Client: The target is guanyl-specific ribonuclease Sa3: MSSTPISSRATISATARSSDGLPTIREDQLPSEAQHTLNLIDAGGPFPFRRDGIVYHNNSGALPHHEDGWYHEYTVVTPGVSGRGPRRVVCGSDAACFWTADHYSTFRRIVR

The starting antibody Fv is: VH: QITLKESGPTLVKPTQTLTLTCTVSGFSLTSSWVHWIRQPPGKALEWLGVIASRGNTAYNAAFMSRLTITKDNSKNQVVLTMNNMDPVDTATYYCARSEIHEYLLEYWGQGTLVTVSS VL: DIQMTQSPSSLSASVGDRVTITCKASQDIGNELAWYQQKPGKAPKLLIYDASKRATGVPDRFSGSGYGTDFTFTISSLQPEDIATYFCQQIYVLPLTFGQGTKLEIK

A model of the two together, with the target as the first chain:
């Protein structure tokens, strides 16, 4: 199945971590759909879903702490799934972006 | 007062390229999204595409290969170009502006009927 | 793409009647649905957004409800000037898609 998503395929060394303690993933190791989402973020849209770009509140504290409104979330399309699915990119006002394949349960910092 | 007005040819021959201009007033294209929508006579509306405030675009996949939306912010103009017109493309063409959010079509132009025939 | 299916395709009613039109989305869209009125020869006019919120200047007799896939648009007391085609639009995901419309006639 050539269109099967590799949402959790990030094969990152167990020792690869950023200074905030999060594991990392290089942009070129992301699924092509996540790379596309990053391009849309850089361009300012149009995004595929109305809720793309809304505030991510970080209530779980999984991402570095910042004031409310710092983080915005964006859908990463999952092939074969008609809705938003579980995959997201979350970016802060400092342009740091984070990848989740499991609907905000775990994140990796994207290295660009 | 917010207005949008579509202008361009009303008759196009098959295979020709359609160019329509949406001239806007009362708002800035640098802070607004403008959509193009068409309505074949007696049929449902079809969304063609959108140009965002920064100039990036999204298109309906059914038209993507022959559709281009551009704009000139200083002239208050959004331009639709559609190649290889066919009689099935006969429709009233509208431009529309979003205000509350980018997918709501709150302000519409009056529309322009484009007939595609020999 | 999300298909929007309206029912009925046409409707005839008397002044003062309560009119109900339904719209079904092919997938869950939450409350992200709008309703438009299109009078003959005119551009569409937005009436309802987010399933139930009236746009500015829209009379109280127009209302909407629903969540998920099943949505309802109601005119509580039909007026002569309400002759139009009514259609829904999902505002959840691109491409934006519209119902086929319900043509409303008086009598």

Consultant: All structures and outcomes here are computed predictions, not experimental measurements.

Client: Numbering each chain sequentially, with H: and L: for the binder's heavy and light chains and no prefix for the target, would H:Trp33Arg strengthen the grip?

Consultant: Yes, predicted binding strengthens greatly, and this variant becomes the parent, the design to beat. In CDR-H1, tryptophan rests against Pro46, whereas arginine only grazes Phe47. Elsewhere, H:Arg54 gains a hydrogen bond to the Asp42 backbone and H:Glu102 a salt bridge to Arg50, while H:His101 loses its hydrogen bond to Arg50. The benefit may therefore be indirect.

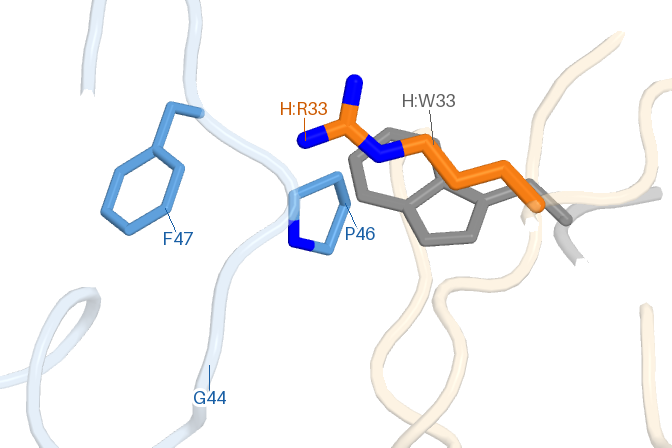
H:Trp33Arg near Pro46 and Phe47, with the old side chain gray, the new one orange and target residues blue. Throughout, dashed lines are the polar contacts of just the one model drawn; the text counts only contacts that most of the models share.

Client: Is the variant with L:Glu32Met and L:Leu94Ile a stronger binder?

Consultant: No, it is predicted to be far weaker. In the parent, L:Glu32 in CDR-L1 forms salt bridges with Arg50 and Arg51, and L:Leu94 in CDR-L3 shares a backbone hydrogen bond with Pro48. The variant cannot be placed reliably, so its contacts are unknown. Losing the negative charge is a plausible cause, but either mutation could contribute.

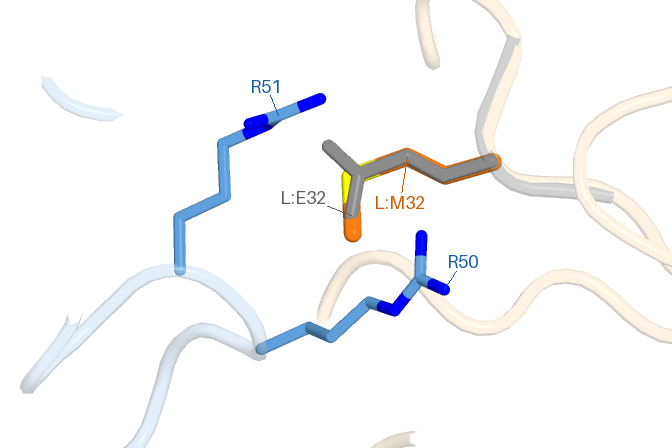
L:Glu32Met beside Arg50 and Arg51, with the variant laid onto the parent's pose.

Client: Suppose H:His101Gln were introduced. What would happen to binding?

Consultant: Probably little change, by the predictions, so the parent stays. Histidine at this CDR-H3 position only brushes Arg50, and glutamine makes similarly faint contact with Arg50, Asp52 and Gly53.

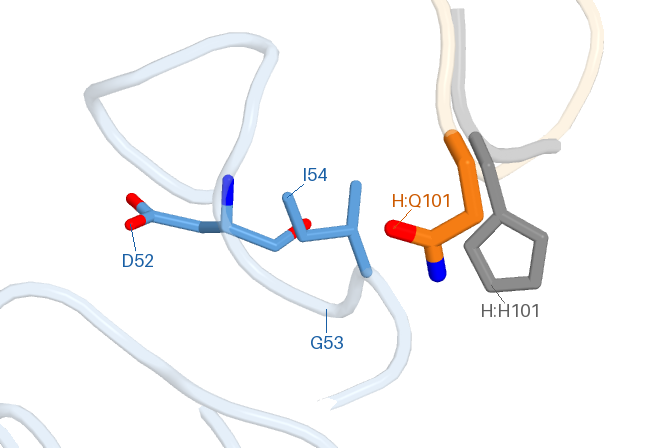
H:His101Gln near Asp52, Gly53 and Ile54.

Client: Would it bind better or worse with H:His101Gln and H:Leu104Tyr together?

Consultant: Better, in the model, and both are carried forward. Glutamine now lies against Phe47 and hydrogen-bonds to the Phe49 backbone, while L:Leu94 gains packing with Pro48. H:Tyr104, like the leucine before it, hardly reaches Arg50. Since glutamine alone changes little, tyrosine may help by repositioning CDR-H3, though it is not tested separately.

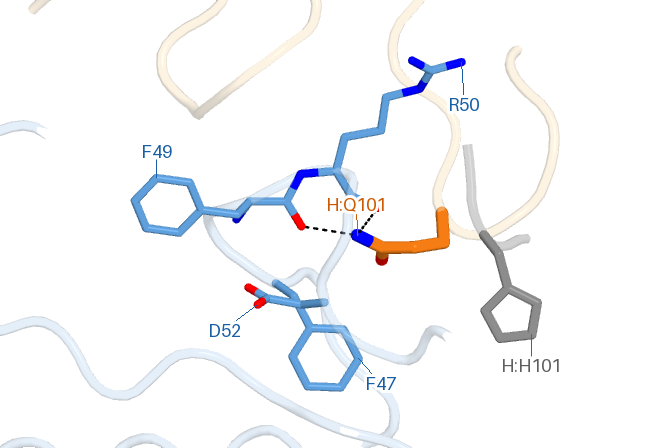
H:His101Gln among Phe47, Phe49, Arg50 and Asp52.

Client: Is L:Ile91Leu harmful or helpful?

Consultant: Neither, apparently: computed binding is similar, and isoleucine stays. Both side chains sit against Arg50 from CDR-L3, so the different branching seems unimportant.

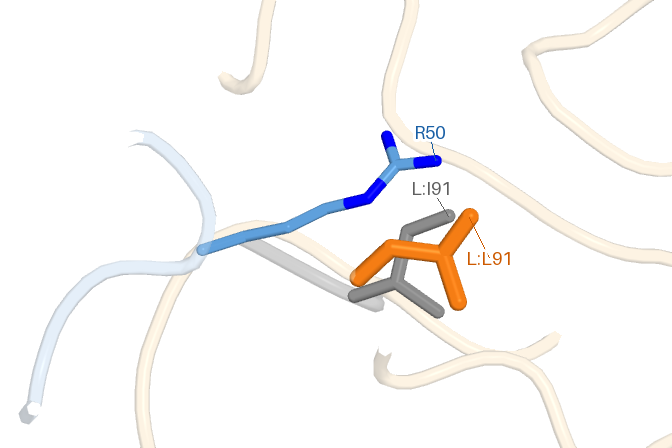
L:Ile91Leu beside Arg50.

Client: How does H:Arg33Trp fare compared with the parent?

Consultant: It is predicted to fare better and becomes the parent. Both residues contact Pro46 here, though a flat aromatic ring may suit proline better. H:Asn56 gains contact with Ala43 and H:Glu102 packs against Arg50, while L:Tyr92 loses a hydrogen bond to the Arg84 backbone. This reverses the first trial's mutation, so the preference seems to depend on the CDR-H3 sequence. The contacts do not fully explain why.

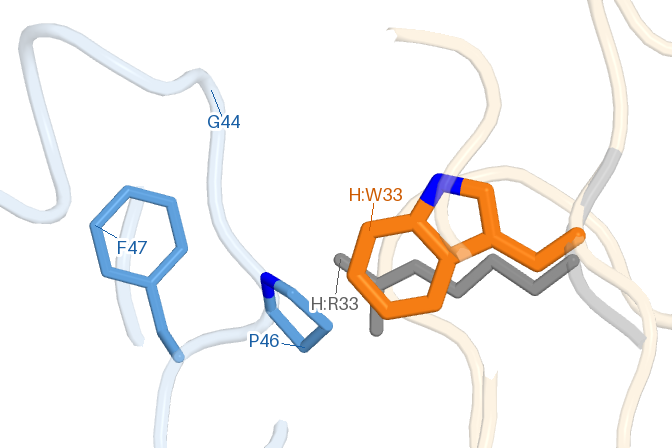
H:Arg33Trp near Gly44, Pro46 and Phe47.

Client: Would L:Glu32Asp with L:Val93Leu strengthen the grip?

Consultant: No, modelled binding stays roughly where it is, and neither is kept. The shorter aspartate preserves the salt bridges to Arg50 and Arg51 but loses packing against Arg51. Leucine in CDR-L3 reaches Pro48 as well as Phe49. Charge may matter more than length at L:32.

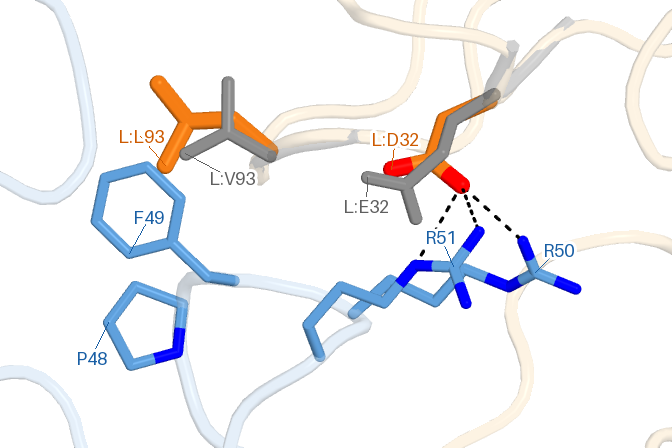
L:Glu32Asp and L:Val93Leu with Pro48, Phe49, Arg50 and Arg51.

Client: Is the L:Val93Ala variant a stronger binder?

Consultant: No, it is expected to bind about as well, and valine stays. Alanine still touches Phe49. L:Leu94 loses its packing with Pro48, but gains elsewhere, including H:Tyr103 against Phe49, may compensate.

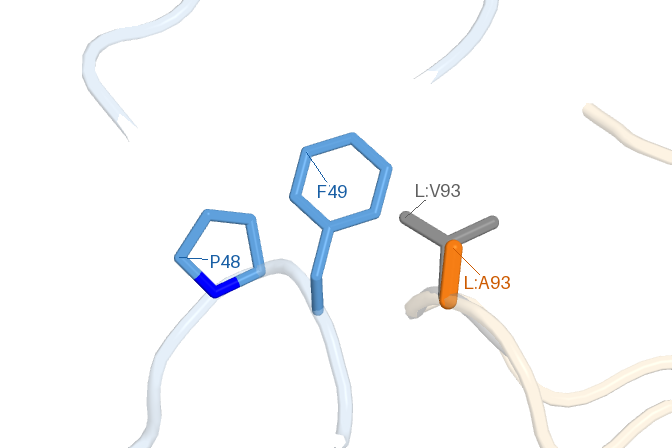
L:Val93Ala beside Pro48 and Phe49.

Client: Suppose H:Ala52Tyr were introduced. What would happen?

Consultant: Predicted binding would weaken sharply, so alanine stays. Tyrosine in CDR-H2 still meets Pro46, but H:Trp33 and H:Val50 both lose that proline, and H:Arg54 loses its hydrogen bond to Asp42. The large ring probably crowds a pocket that alanine leaves open for Pro46.

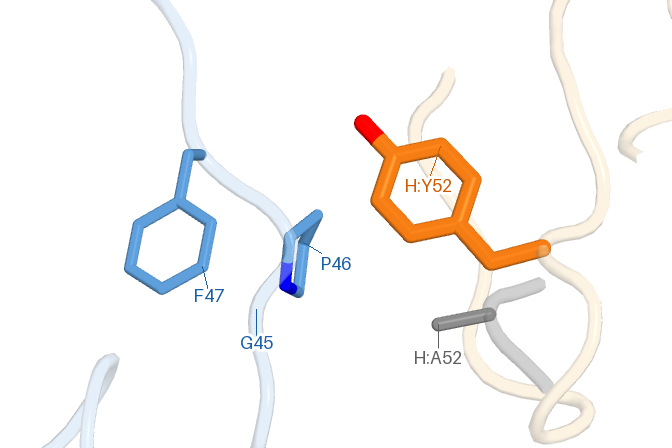
H:Ala52Tyr near Gly45, Pro46 and Phe47.

Client: Would it bind better or worse after L:Asp50Arg?

Consultant: Worse, according to the prediction, and the mutation is dropped. This CDR-L2 aspartate forms a salt bridge with the target's Arg50. Arginine still makes contact, but puts positive charge beside positive charge, and L:Glu32 also loses its bridge to Arg51. Repulsion in place of attraction is the likely cost.

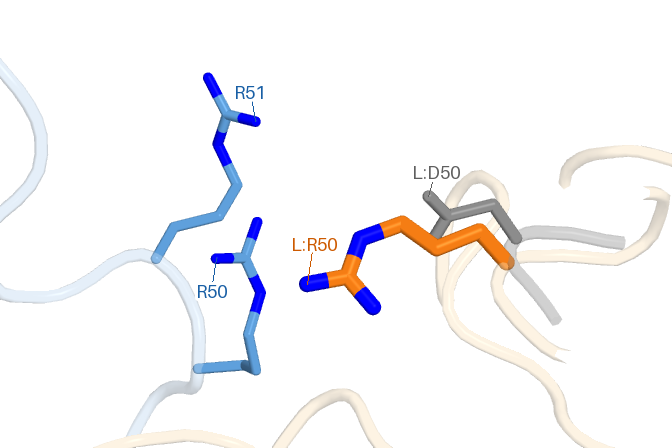
L:Asp50Arg beside the target's Arg50 and Arg51.

Client: Is H:Gln101Leu with L:Leu94Ala harmful or helpful?

Consultant: Very harmful to computed binding, so the parent stands. H:Leu101 keeps contact with Phe47 but has no side-chain amide to bond with the Phe47 and Phe49 backbone. L:Ala94 keeps the backbone hydrogen bond to Pro48 but gives up leucine's packing there. Both losses may matter, and this trial cannot separate them.

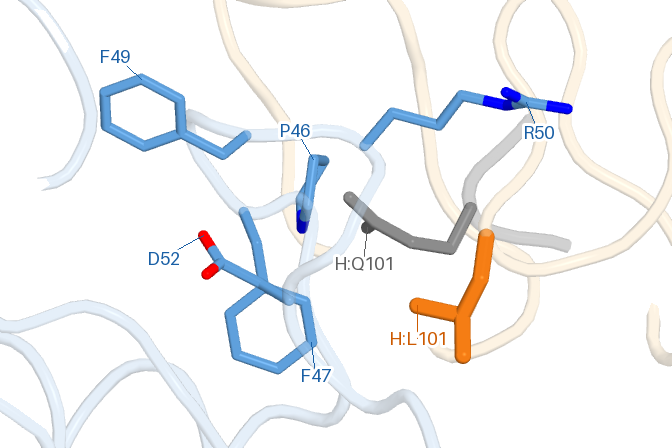
H:Gln101Leu near Phe47, Phe49 and Arg50.

Client: Briefly, how does L:Tyr92Leu with L:Leu94Trp fare against the parent?

Consultant: It fares worse in the model and is set aside. Both CDR-L3 positions keep their backbone hydrogen bonds. L:Leu92 holds Phe49 but loses Gly83, while L:Trp94 spreads beyond Pro48 onto Pro46 and Phe47. Meanwhile, H:Val50 loses Pro46 and H:Arg54 its bond to Asp42. The added bulk may disturb the heavy chain's fit, though removing tyrosine could also count.

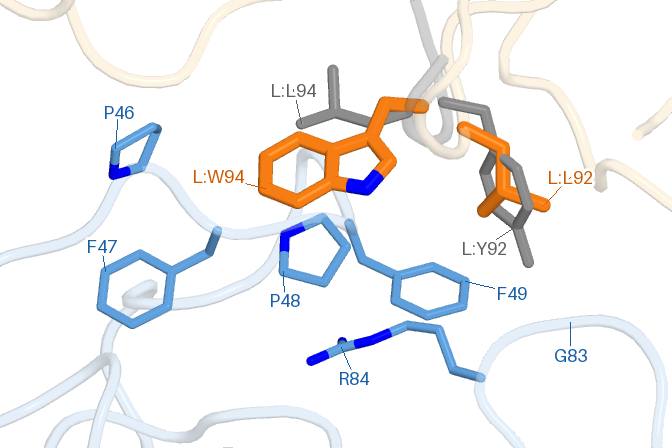
L:Tyr92Leu and L:Leu94Trp with Pro46, Pro48, Phe49 and Gly83.

Client: Would H:Gln101Asn with H:Glu102Asp tighten the grip?

Consultant: No, the predicted grip weakens, and neither is kept. Each side chain retains its chemistry but is one carbon shorter. Asparagine loses the hydrogen bonds to the Phe47 and Phe49 backbone, and aspartate keeps the Arg50 salt bridge without the packing. Reach seems to matter in this part of CDR-H3.

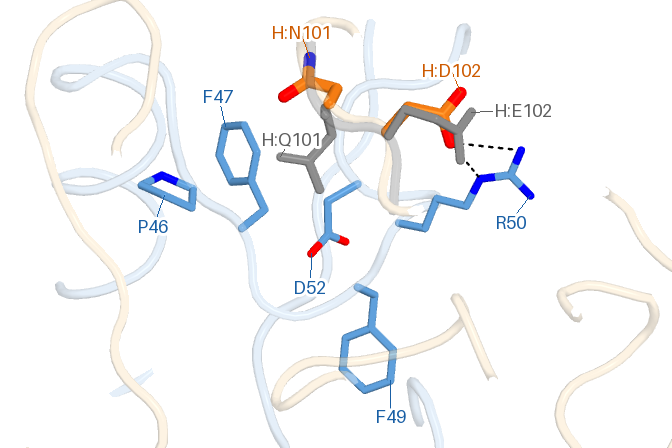
H:Gln101Asn and H:Glu102Asp near Phe47, Phe49 and Arg50.

Client: Is the variant with H:Gln101Leu and H:Tyr103Phe a stronger binder?

Consultant: No, it is modelled as weaker, and the parent stays. Leucine again gives up glutamine's hydrogen bonds. Phenylalanine lies against Pro48, Phe49 and Arg50 but, lacking the hydroxyl, loses the bond to the Phe47 backbone. H:Asn56 also lets go of Gly45 and Pro46. Extra nonpolar contact apparently does not repay these losses.

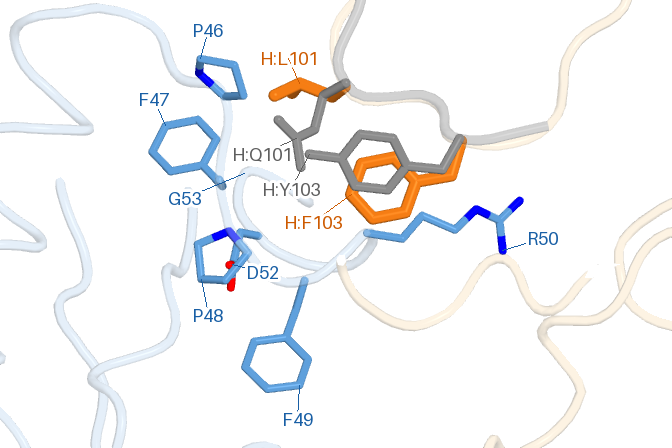
H:Tyr103Phe and H:Gln101Leu with Phe47, Pro48, Phe49 and Arg50.

Client: Suppose L:Val93Ile were introduced. What would happen to binding?

Consultant: Little change is expected, and valine remains. Isoleucine meets Phe49 just as valine does, and its extra carbon finds no new partner.

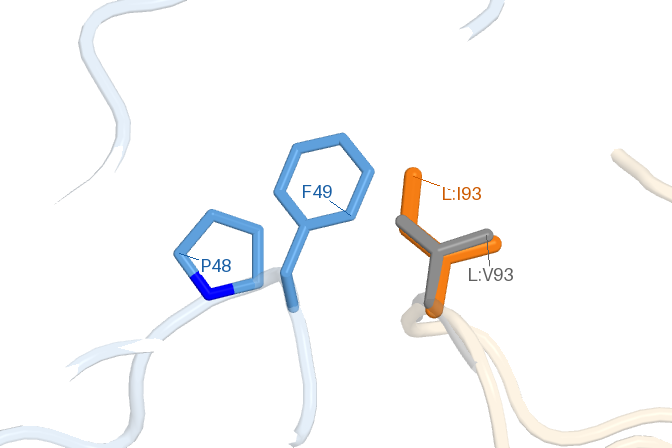
L:Val93Ile beside Pro48 and Phe49.

Client: Would it bind better or worse after H:Asn56Gly?

Consultant: Neither, as predicted binding is similar, so asparagine stays. In CDR-H2 it touches Ala43 and Pro46 and hydrogen-bonds to the Gly45 backbone, whereas glycine only skims Gly45 and Pro46. The contacts do not explain this tolerance; perhaps those interactions contribute little overall.

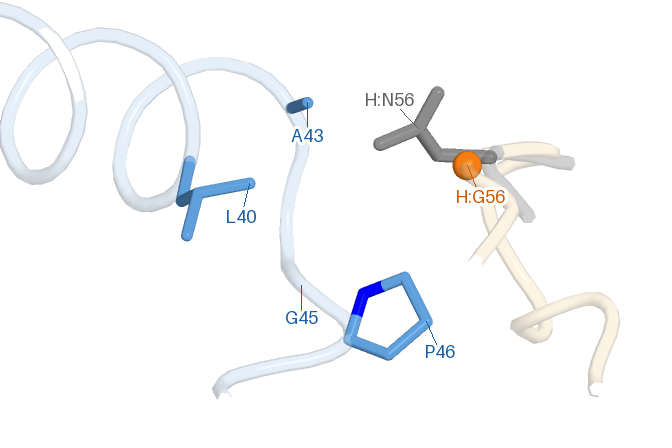
H:Asn56Gly near Ala43, Gly45 and Pro46.

Client: Is H:Asn56Leu with L:Glu32Tyr harmful or helpful?

Consultant: Strongly harmful, by the prediction, and both are dropped. Leucine retains only the Ala43 contact. Tyrosine lies against Arg50 and Arg51 and hydrogen-bonds to Arg51, but the salt bridges are gone, as is the bond from H:Gln101 to Phe47. Since glycine is tolerated at H:56, the lost charge is the likelier cause, although leucine could carry its own cost.

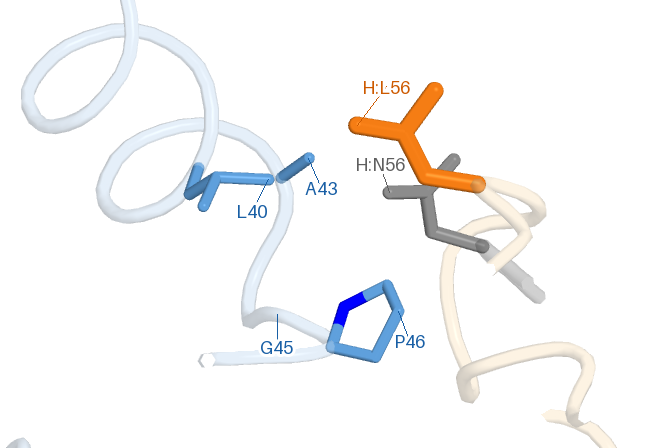
H:Asn56Leu near Leu40, Ala43, Gly45 and Pro46.

Client: Which design ranks highest overall?

Consultant: The parent from the sixth trial, which is predicted to bind far better than the start. It differs by H:His101Gln and H:Leu104Tyr, with H:Trp33 back in place: VH: QITLKESGPTLVKPTQTLTLTCTVSGFSLTSSWVHWIRQPPGKALEWLGVIASRGNTAYNAAFMSRLTITKDNSKNQVVLTMNNMDPVDTATYYCARSEIQEYYLEYWGQGTLVTVSS VL: DIQMTQSPSSLSASVGDRVTITCKASQDIGNELAWYQQKPGKAPKLLIYDASKRATGVPDRFSGSGYGTDFTFTISSLQPEDIATYFCQQIYVLPLTFGQGTKLEIK

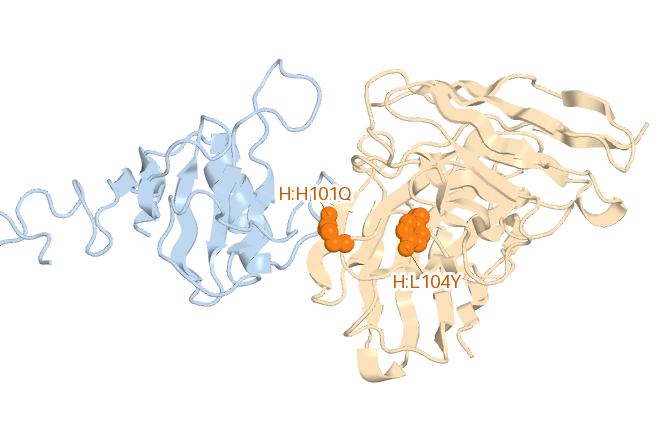
The final complex, with the target pale blue, the binder pale orange, and the changed side chains H:Gln101 and H:Tyr104 as orange spheres.

Client: What does this target want from a binder?

Consultant: The predictions favor a close fit around the target loop from Pro46 to Arg51. Pro46 sits in a nonpolar pocket formed by H:Trp33, H:Val50, H:Ala52 and H:Ala58, where H:52 is best kept small and the choice at H:33 depends on context. The Phe47 and Phe49 backbone suits polar side chains with enough reach, supplied by H:Gln101 and H:Tyr103, with H:Tyr104 alongside. Arg50 and Arg51 favor acidic partners, here L:Glu32, L:Asp50 and H:Glu102. L:Tyr92 and L:Leu94 add backbone hydrogen bonds and packing.

There is room for modest nonpolar swaps at L:91 and L:93, and for glycine at H:56. The predictions disfavor bulk at H:52 and positive charge at L:50. On the less certain evidence of paired mutations, they also disfavor neutralizing L:32, shortening H:Gln101 or making it nonpolar, and replacing L:Leu94.